The binder covered a largely helical face of a putative lipoprotein from Enterobacteriaceae, along with a short strand at one edge. Its first and fourth helices made most of the contacts, lying against a target helix that offered both hydrophobic and polar side chains.

Target sequence: MQADAAHSALKQSDDLKPVFDQAFTKVVTTPADALQPLIPAAQTFTQQLVMVGDYIAQQGTQVSFVANGIQFPTSQQASEYNKLIAPLPAQHQAFNQAWTTAVTATQ

Starting binder: SDDEDIIELIEVASRLAAAFLSSGGSSKASESEKKDFKKMGKLLKKLAKKHPKFKPILKLFEKLSKMAGKISLAMIGVAILNMIIFSINGN

A model of the two together, with the target as the first chain:
């Protein structure tokens, strides 16, 4: 079963790649003290990414990578994957908003 | 197989990203993190030759690797894991 809901959710977030890369680059070039308010949002987003990555690795060779997604042997595995992916767009947006707010407040 | 290489890339990137959660990205890289970082690069280079969706991820890895003295390897792992997950879902 392909994880169609995960594909749709991340496809609708196509413009997140440039914003994420820009935000991440700014994180690595900004002094750590200015980033302290961002740490919880970054941890939340990173934790979700790790849970998705760990889930894929735990399924192992049961998954197949196709041109536009991931296929699982069962609907239950695809459903669980979709649940793990679902928070990512909002968590990424929350990180970017927290970043923008922190940078604006320090200027 | 390519699927096995993708799974191994995800495993390695997830380990580095998990190190960020443990340390906040501020600690000096361990030998395990250095080994995982090198493996991540090798897998990205291998996969990018066969799969165009990995070429942007390899370029980001190379860009961030030039900054490894200023940022932790764990933070690079987070960035790469994010790109992998978004890219394998068609973004």
């Amino acid at each position: 079963m392909q994880a169609d809901a995960a594909h749709s959710a991340l496809k609708q977030s196509d413009d997140l790649k440039p914003v994420f890369d820009q935000a991440f680059t700014k994180v690595v070039t900004t002094p750590a003290d200015a980033l302290q308010p961002l740490i919880p949002a970054a941890q939340t987003f990173t934790q979700q990414l790790v849970m998705v990555g760990d889930y894929i690795a735990q399924q192992g060779t049961q998954v197949s990578f196709v041109a536009n997604g991931i296929q699982f042997p069962t609907s239950q595995q695809a459903s669980e994957y979709n649940k793990l992916i679902a928070p990512l767009p909002a968590q990424h947006q929350a990180f970017n908003q927290a970043w923008t707010t922190a940078v604006t407040a320090t200027q | 197989s390519d699927d096995e290489d993708i799974i191994e890339l995800i495993e390695v990137a997830s380990r580095l990203a998990a190190a960020f959660l443990s340390s906040g990205g501020s600690s000096k890289a361990s030998e395990s993190e250095k080994k995982d970082f090198k493996k991540m690069g090798k897998l990205l280079k291998k996969l990018a030759k066969k799969h165009p969706k990995f070429k942007p991820i390899l370029k980001l890895f190379e860009k961030l690797s030039k900054m490894a003295g200023k940022i932790s390897l764990a933070m690079i792992g987070v960035a790469i894991l994010n790109m992998i997950i978004f890219s394998i879902n068609g973004n």

All the structures here, and every gain, loss or tie in binding, were computed rather than measured.

## Candidate 1: positions 82, 88 and 89

The first candidate changed the binder's fourth helix: Asn82 to Tyr, Ile88 to Asp and Asn89 to Phe. Asn82 had rested against target Phe20, Phe45 and Leu49. Ile88 had touched target Phe65 and made a backbone hydrogen bond with Gly69, while Asn89 had hydrogen-bonded to target His7 and Tyr81 and touched Leu10.

Were the binder to take on all three, the predicted result would be a large loss of binding. Tyr82 traded target Leu49 for His92, Asp88 only grazed Asn68 and Gly69, and Phe89 exchanged its hydrogen bonds for contact with Ile70. Losing both the hydrophobic contact and the backbone pairing at position 88 was plausibly costly, though no one substitution could be blamed.

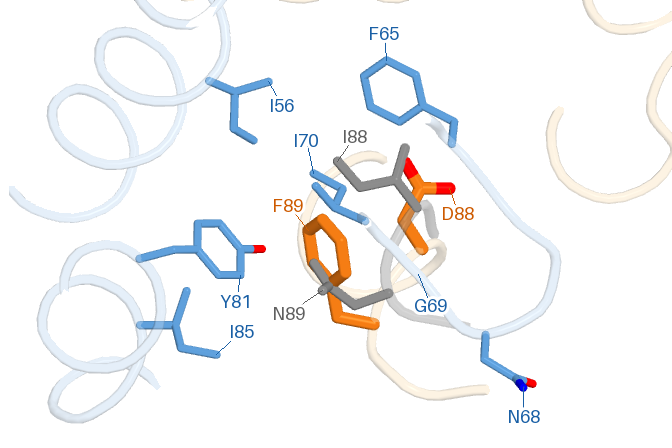
Asn89 to Phe and Ile88 to Asp near target Phe65, Gly69, Ile70 and Tyr81, with old side chains gray, new ones orange and target residues blue. These views use one predicted model apiece and draw its polar contacts as dashes; a bond that most other predictions lack is treated as absent in the text.

## Candidate 2: position 82

Next came binder Asn82 to Ser alone, at the site bounded by target Phe20, Phe45 and Leu49.

Carrying this substitution, the binder was predicted to attach more firmly, and it became the best design so far. Ser82 kept all three neighbors, and binder Asn89 added contact with target His7. A small hydroxyl probably fitted this hydrophobic spot more easily than an amide, which is costly to bury without hydrogen-bond partners.

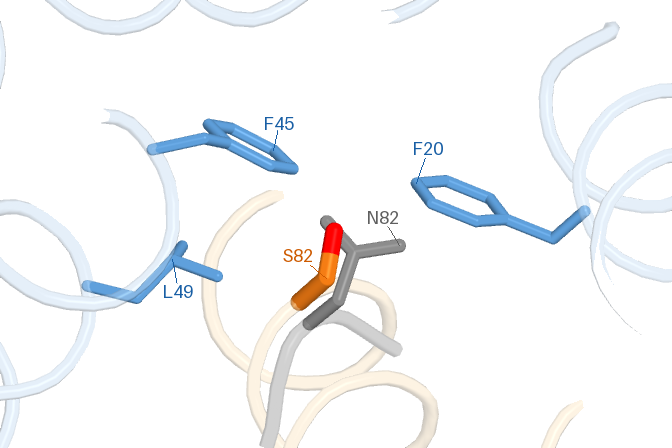
Asn82 to Ser beside target Phe20, Phe45 and Leu49.

## Candidate 3: positions 11 and 83

This candidate paired Glu11 to Leu, in the binder's first helix, with Met83 to Arg, in its fourth. Glu11 had just brushed target Ala57, and Met83 had leaned on target Lys17.

The variant seemed, in the model, to bind about as strongly as the best design so far, and was set aside. Leu11 met Ala57 more fully and binder Ser14 gained a hydrogen bond to target Asp54, but Arg83 put a positive charge beside Lys17. These effects may have canceled.

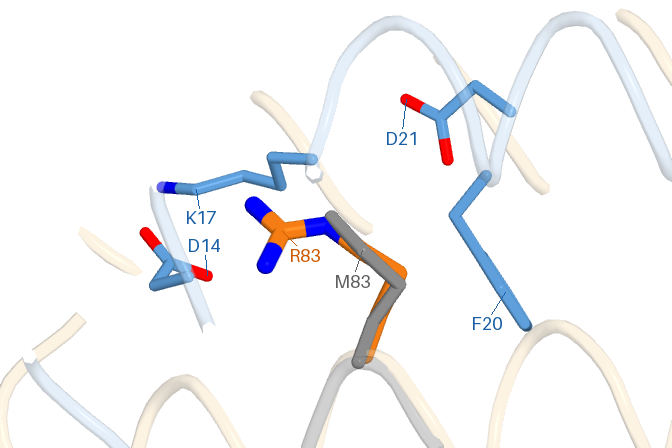
Met83 to Arg near target Asp14, Lys17, Phe20 and Asp21.

## Candidate 4: positions 11, 21 and 82

Here the binder received Glu11 to Met, Leu21 to Phe and Ser82 to Ala. Glu11 had been at the fringe of target Ala57, Leu21 had lain across target Gln43, Thr46 and Gln47, and Ser82 had touched target Phe20, Phe45 and Leu49.

Modeling suggested that the binder lost affinity, so none was kept. Met11 reached Ala57 and Phe21 retained the leucine's partners, but Ala82 no longer touched Phe45. Alanine may have been too small there, or the aromatic ring awkward on a polar stretch of helix.

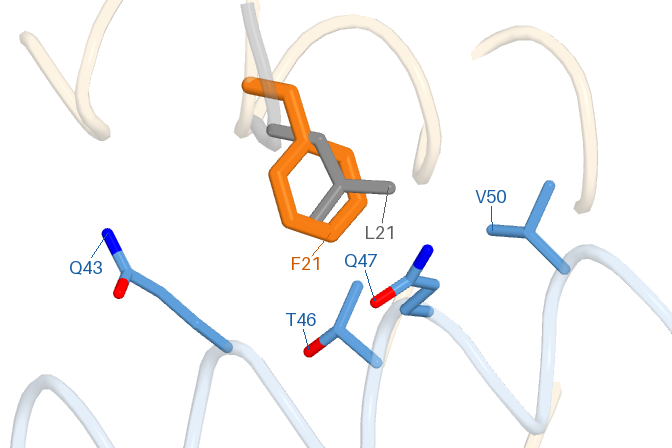
Leu21 to Phe against target Gln43, Thr46, Gln47 and Val50.

## Candidate 5: positions 21 and 89

Binder Leu21 to Met came with Asn89 to Glu. The leucine had covered target Gln43, Thr46 and Gln47, and the asparagine had touched target His7, Leu10 and Tyr81, hydrogen-bonding to His7 and Tyr81.

Predicted affinity declined from the best design so far, and the pair was dropped. Met21 kept the same neighbors, whereas Glu89 held only Tyr81, still with a hydrogen bond. A carboxylate may have been unwelcome in these partly hydrophobic surroundings, although the more flexible methionine could also have contributed.

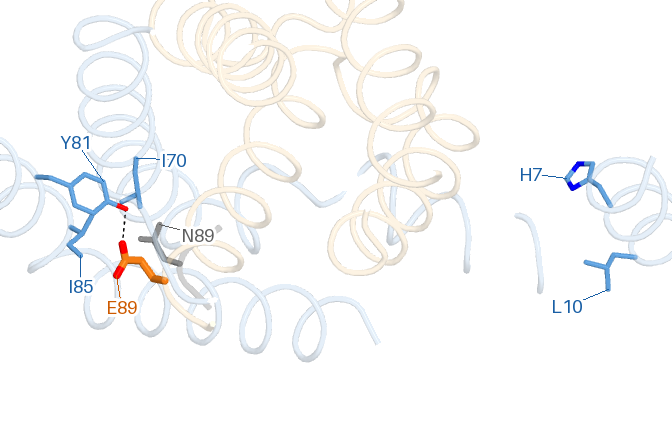
Asn89 to Glu among target His7, Leu10, Ile70, Tyr81 and Ile85.

## Candidate 6: positions 85 and 86

Two neighbors in the binder's fourth helix changed, Ile85 to Leu and Phe86 to Gln. Ile85 had sat on target Leu49 and Val52, and Phe86 had nestled among target Leu10, Ser13, Leu16, Phe45, Leu88 and His92.

Were the binder to adopt both, a large loss of binding would be expected, and neither was kept. Leu85 preserved its contacts, but Gln86 merely skimmed Leu16 and His92. The likeliest explanation was that a polar amide could not replace an aromatic ring in a mostly hydrophobic pocket.

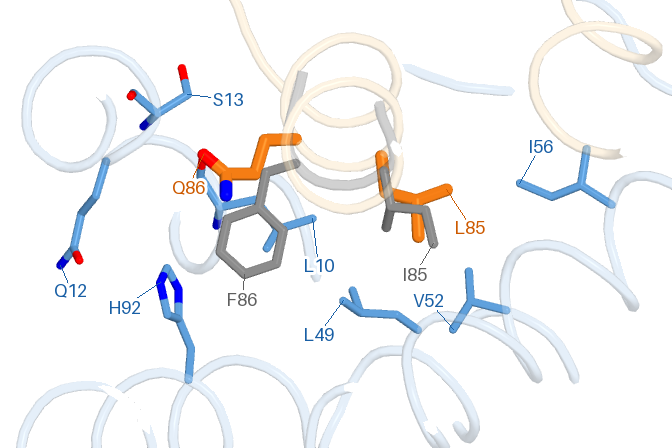
Phe86 to Gln and Ile85 to Leu near target Leu10, Ser13, Leu49, Val52 and His92.

## Candidate 7: positions 17 and 89

The substitutions were binder Ala17 to Val and Asn89 to Asp. Ala17 had lightly touched target Thr46 and Val50, and Asn89 had bridged target His7, Leu10 and Tyr81.

Carrying these, the binder was predicted to attach far less firmly, and the candidate was discarded. The model could not place it with confidence, so no new contacts could be read. A branched valine might have crowded the helices, or the acid at position 89 might have been unfavorable, but both were guesses.

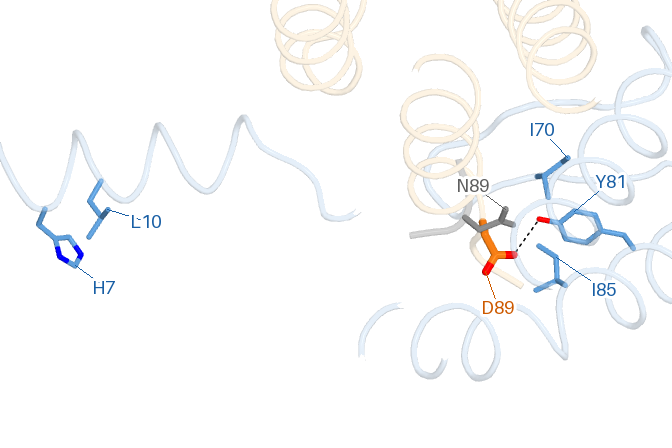
Asn89 to Asp with target His7, Leu10, Ile70, Tyr81 and Ile85.

## Candidate 8: positions 86, 88 and 89

This candidate combined binder Phe86 to Lys, Ile88 to Leu and Asn89 to Leu. Phe86 had filled the pocket around target Phe45 and His92, Ile88 had touched target Phe65 and paired with the Gly69 backbone, and Asn89 had hydrogen-bonded to target His7 and Tyr81.

It seemed from the prediction that the variant bound less strongly than the best design so far, which stayed in place. Lys86 gave up the pocket for a salt bridge with target Asp15. Leu88 kept Phe65 but lost the backbone bond, and Leu89 touched target His7, Leu10 and Ile85 without bonding to Tyr81. The salt bridge apparently could not repay these losses.

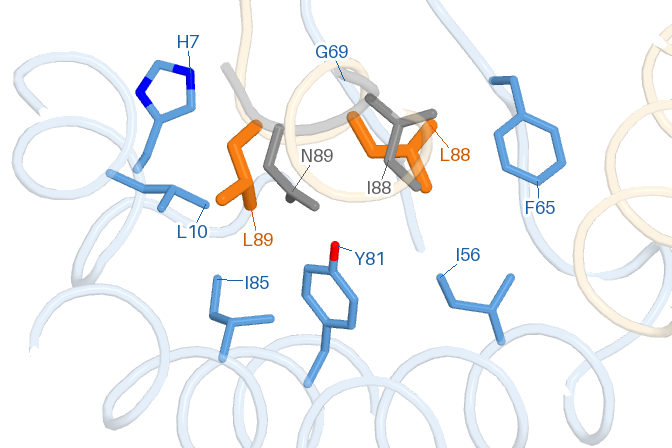
Asn89 to Leu and Ile88 to Leu near target His7, Leu10, Phe65, Gly69 and Tyr81.

## Candidate 9: positions 68, 79 and 89

Binder Ala68 to Lys, in the third helix, accompanied Ala79 to Leu and Asn89 to Thr. Ala68 had no persistent target contact, Ala79 had touched target Phe24, and Asn89 had lain against target His7, Leu10 and Tyr81.

Modeling suggested that the binder gained affinity, and all three were carried forward. Leu79 reached target Phe20, Phe24 and Phe95, while Lys68 stayed clear of the target. Thr89 settled against target Ile85, and binder Ile88 gained a backbone hydrogen bond with target Ile70. Fuller occupation of the aromatic patch and the new backbone pairing were both plausible causes, but could not be separated.

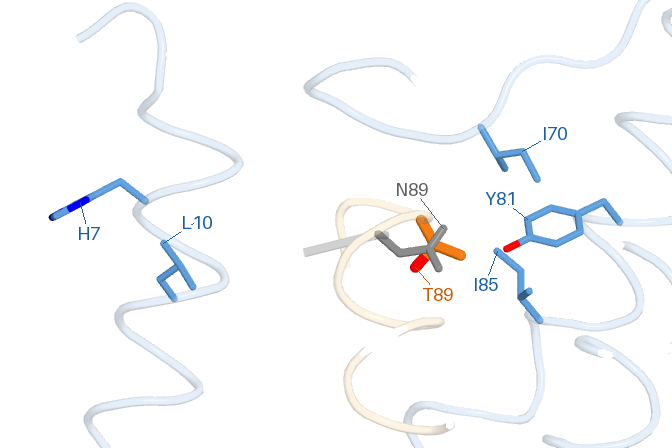
Asn89 to Thr among target His7, Leu10, Ile70, Tyr81 and Ile85.

## Candidate 10: positions 6 and 11

In the binder's first helix, Ile6 to Trp was paired with Glu11 to Leu. These residues had contacted target Phe65 and Ala57, respectively.

Computed affinity fell far below that of the best design so far, and the pair was rejected. Both new side chains kept those partners, but binder Ile7 lost target Val63. Since Leu11 had appeared in a neutral candidate, suspicion fell on the tryptophan, whose bulk may have disturbed the fit around Phe65.

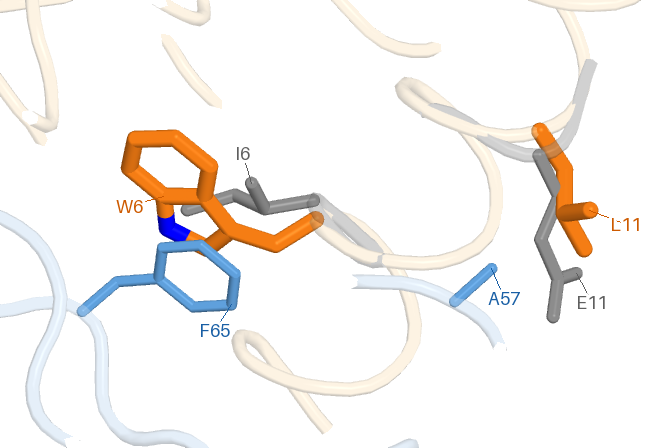
Ile6 to Trp and Glu11 to Leu beside target Phe65 and Ala57.

## Candidate 11: positions 27 and 83

Ser27 to Ala, in a binder loop, came with Met83 to Asp. Neither old residue held a steady target contact in the best design so far.

Were the binder to take on both, the predicted result would be improved binding, and this became the best design so far. Neither new residue made a lasting contact, so the contacts did not explain the gain. An acid at position 83 might have suited target Lys17, which the methionine had once touched, but no salt bridge appeared.

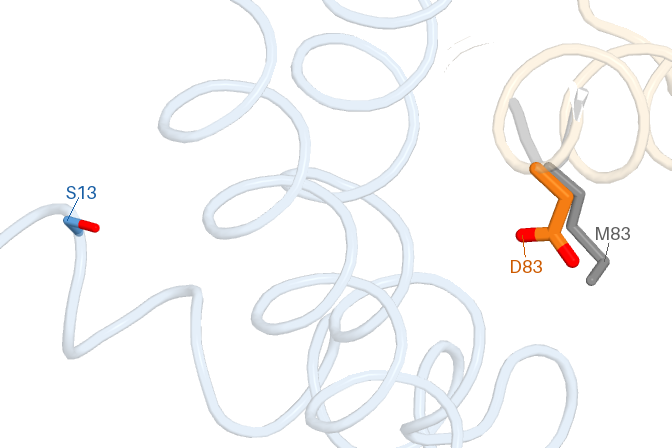
Met83 to Asp near target Ser13.

## Candidate 12: positions 1 and 29

Binder Ser1 to Asn and Ala29 to Gly altered loop residues that had no stable contact with the target.

Carrying them, the binder was expected to attach with about equal firmness, and they were not retained. Both positions remained off the interface, presumably why they mattered little.

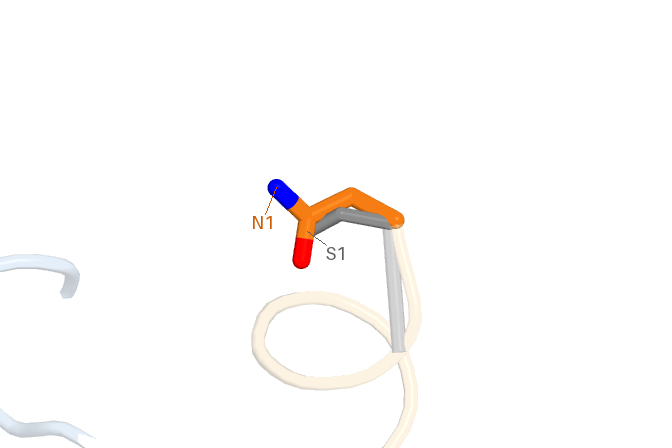
Ser1 to Asn, with no target residue close enough to draw.

## Candidate 13: positions 24 and 31

Gly24 to Ser lay in a binder loop and Glu31 to Asp in its second helix. Neither original residue had engaged the target.

The modeled variant seemed to bind about as strongly as the best design so far, which was kept. These mild exchanges created no contacts and preserved the charge.

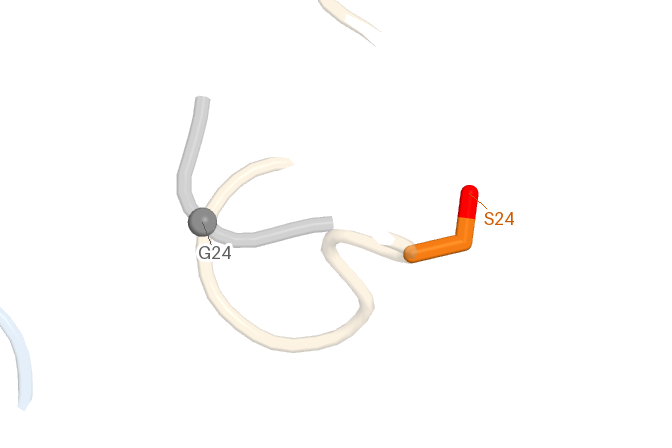
Gly24 to Ser, with the old binder laid onto the new pose and no target residue near enough to show.

## Candidate 14: positions 1, 24 and 87

Binder Ser1 to Asn and Gly24 to Ser returned, joined by Ser87 to Ala in the fourth helix. None of these positions had touched the target consistently.

Modeling suggested that the binder retained its affinity, and the substitutions were left behind. The new residues made no steady contacts, although the pose shifted and binder Phe86 lost target Phe45. The contacts did not reveal why that carried no clear cost.

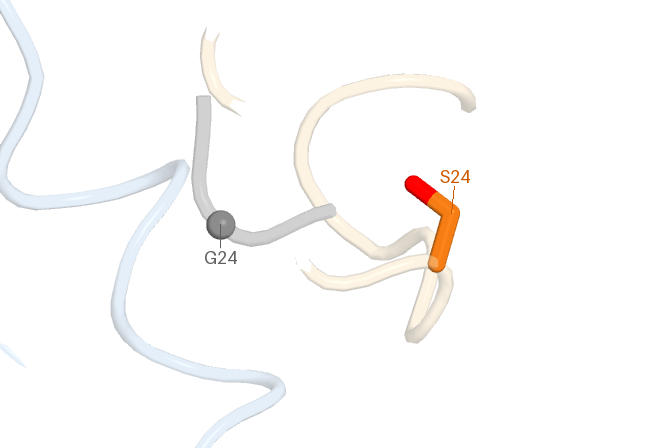
Gly24 to Ser, with the old binder overlaid on the new pose and no target residue within drawing range.

## Candidate 15: positions 20 and 81

Binder Phe20 to His was combined with Leu81 to Ile. The phenylalanine had spanned target Ala42, Gln43 and Thr46, and the leucine had covered target Leu49 and Val50.

Predicted affinity dropped steeply, and neither was kept. His20 retained only Thr46, and Ile81 only Leu49. The smaller, more polar ring and the earlier-branching side chain each appeared to cover less of the target helix, so either could have contributed.

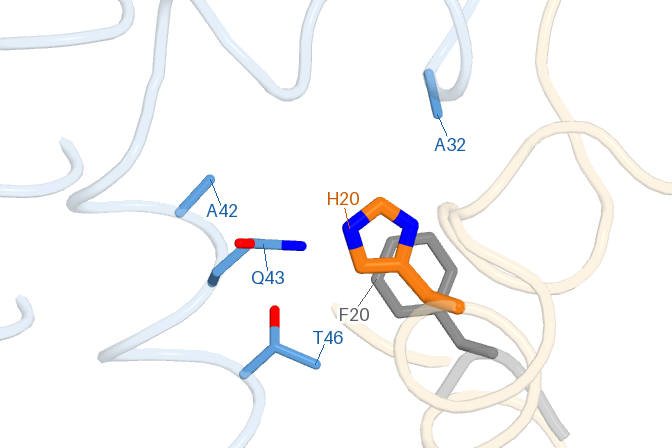
Phe20 to His near target Ala32, Ala42, Gln43 and Thr46.

## Candidate 16: positions 1, 28 and 31

This candidate carried binder Ser1 to Asn, Lys28 to Ser and Glu31 to Asp, all at positions without lasting target contacts.

Were the binder to adopt them, no real change in binding would be expected, and they were passed over. The replacements also stayed clear of the target, suggesting that the charge on Lys28 mattered little.

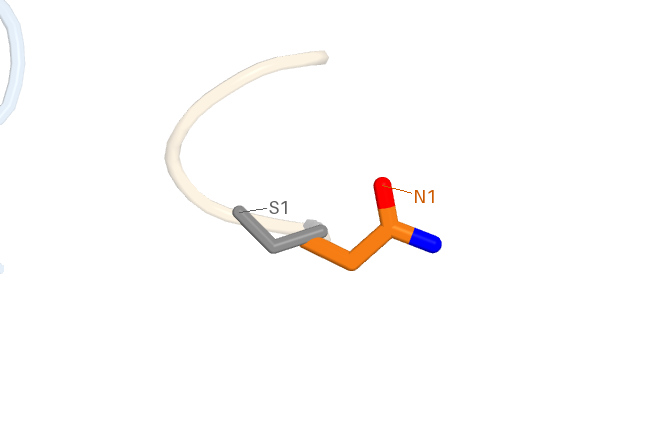
Ser1 to Asn, with the old binder superposed on the new pose and no target residue close enough to appear.

## Candidate 17: position 32

Ser32 to Asp changed a residue in the binder's second helix that had not been in steady contact with the target.

Carrying it, the binder was predicted to attach about as firmly as before, so it was not kept. Asp32 found no partner, and a new contact between binder Ile71 and target Trp99 brought no evident benefit.

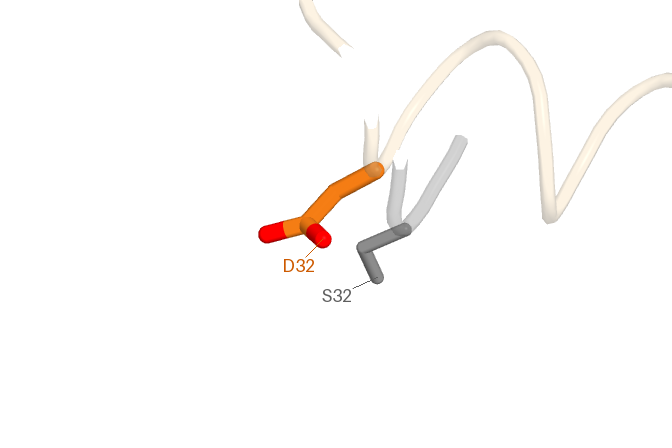
Ser32 to Asp, with no target residue near enough to draw.

## The resulting design

The best design overall was candidate 11, which carried Ser27 to Ala, Ala68 to Lys, Ala79 to Leu, Asn82 to Ser, Met83 to Asp and Asn89 to Thr. It was predicted to bind far better than the start, with a confidently modeled interface.

Final binder: SDDEDIIELIEVASRLAAAFLSSGGSAKASESEKKDFKKMGKLLKKLAKKHPKFKPILKLFEKLSKMKGKISLAMIGVLILSDIIFSITGN

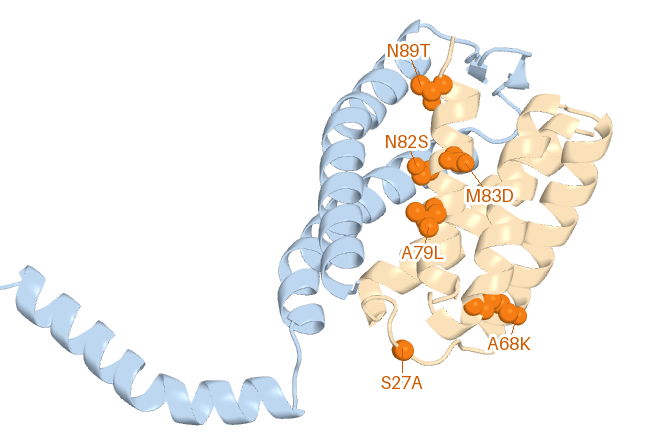
The whole final complex, with the target pale blue, the binder pale orange and side chains that differ from the start as orange spheres.

## What the target wants

The predictions favored hydrophobic side chains of the right shape along the binder's first and fourth helices. In the first, Ile6, Ile7 and Ile10 gathered around target Phe65, while Phe20 and Leu21 covered the helix around target Gln43 and Thr46. In the fourth, Leu81 and Ile85 covered target Leu49, Phe86 occupied the pocket by target Phe45 and His92, and Leu79 reached target Phe95. Binder Ile88 both touched Phe65 and paired with the backbone of target Ile70.

Small hydroxyl side chains were favored at two binder positions: Ser82, the only gain traced to a single substitution, and Thr89, which in the final model touched target Ile85 and hydrogen-bonded to Tyr81. Asp83 belonged to an improved design for uncertain reasons, and most changes to the binder's loops and second helix made little predicted difference.

The predictions argued against polar or charged replacements for binder Phe20, Phe86 and Ile88, aromatic bulk at positions 6, 82 and 89, and acids at 89. Each of these was tried only alongside other substitutions, so they were cautions rather than firm rules.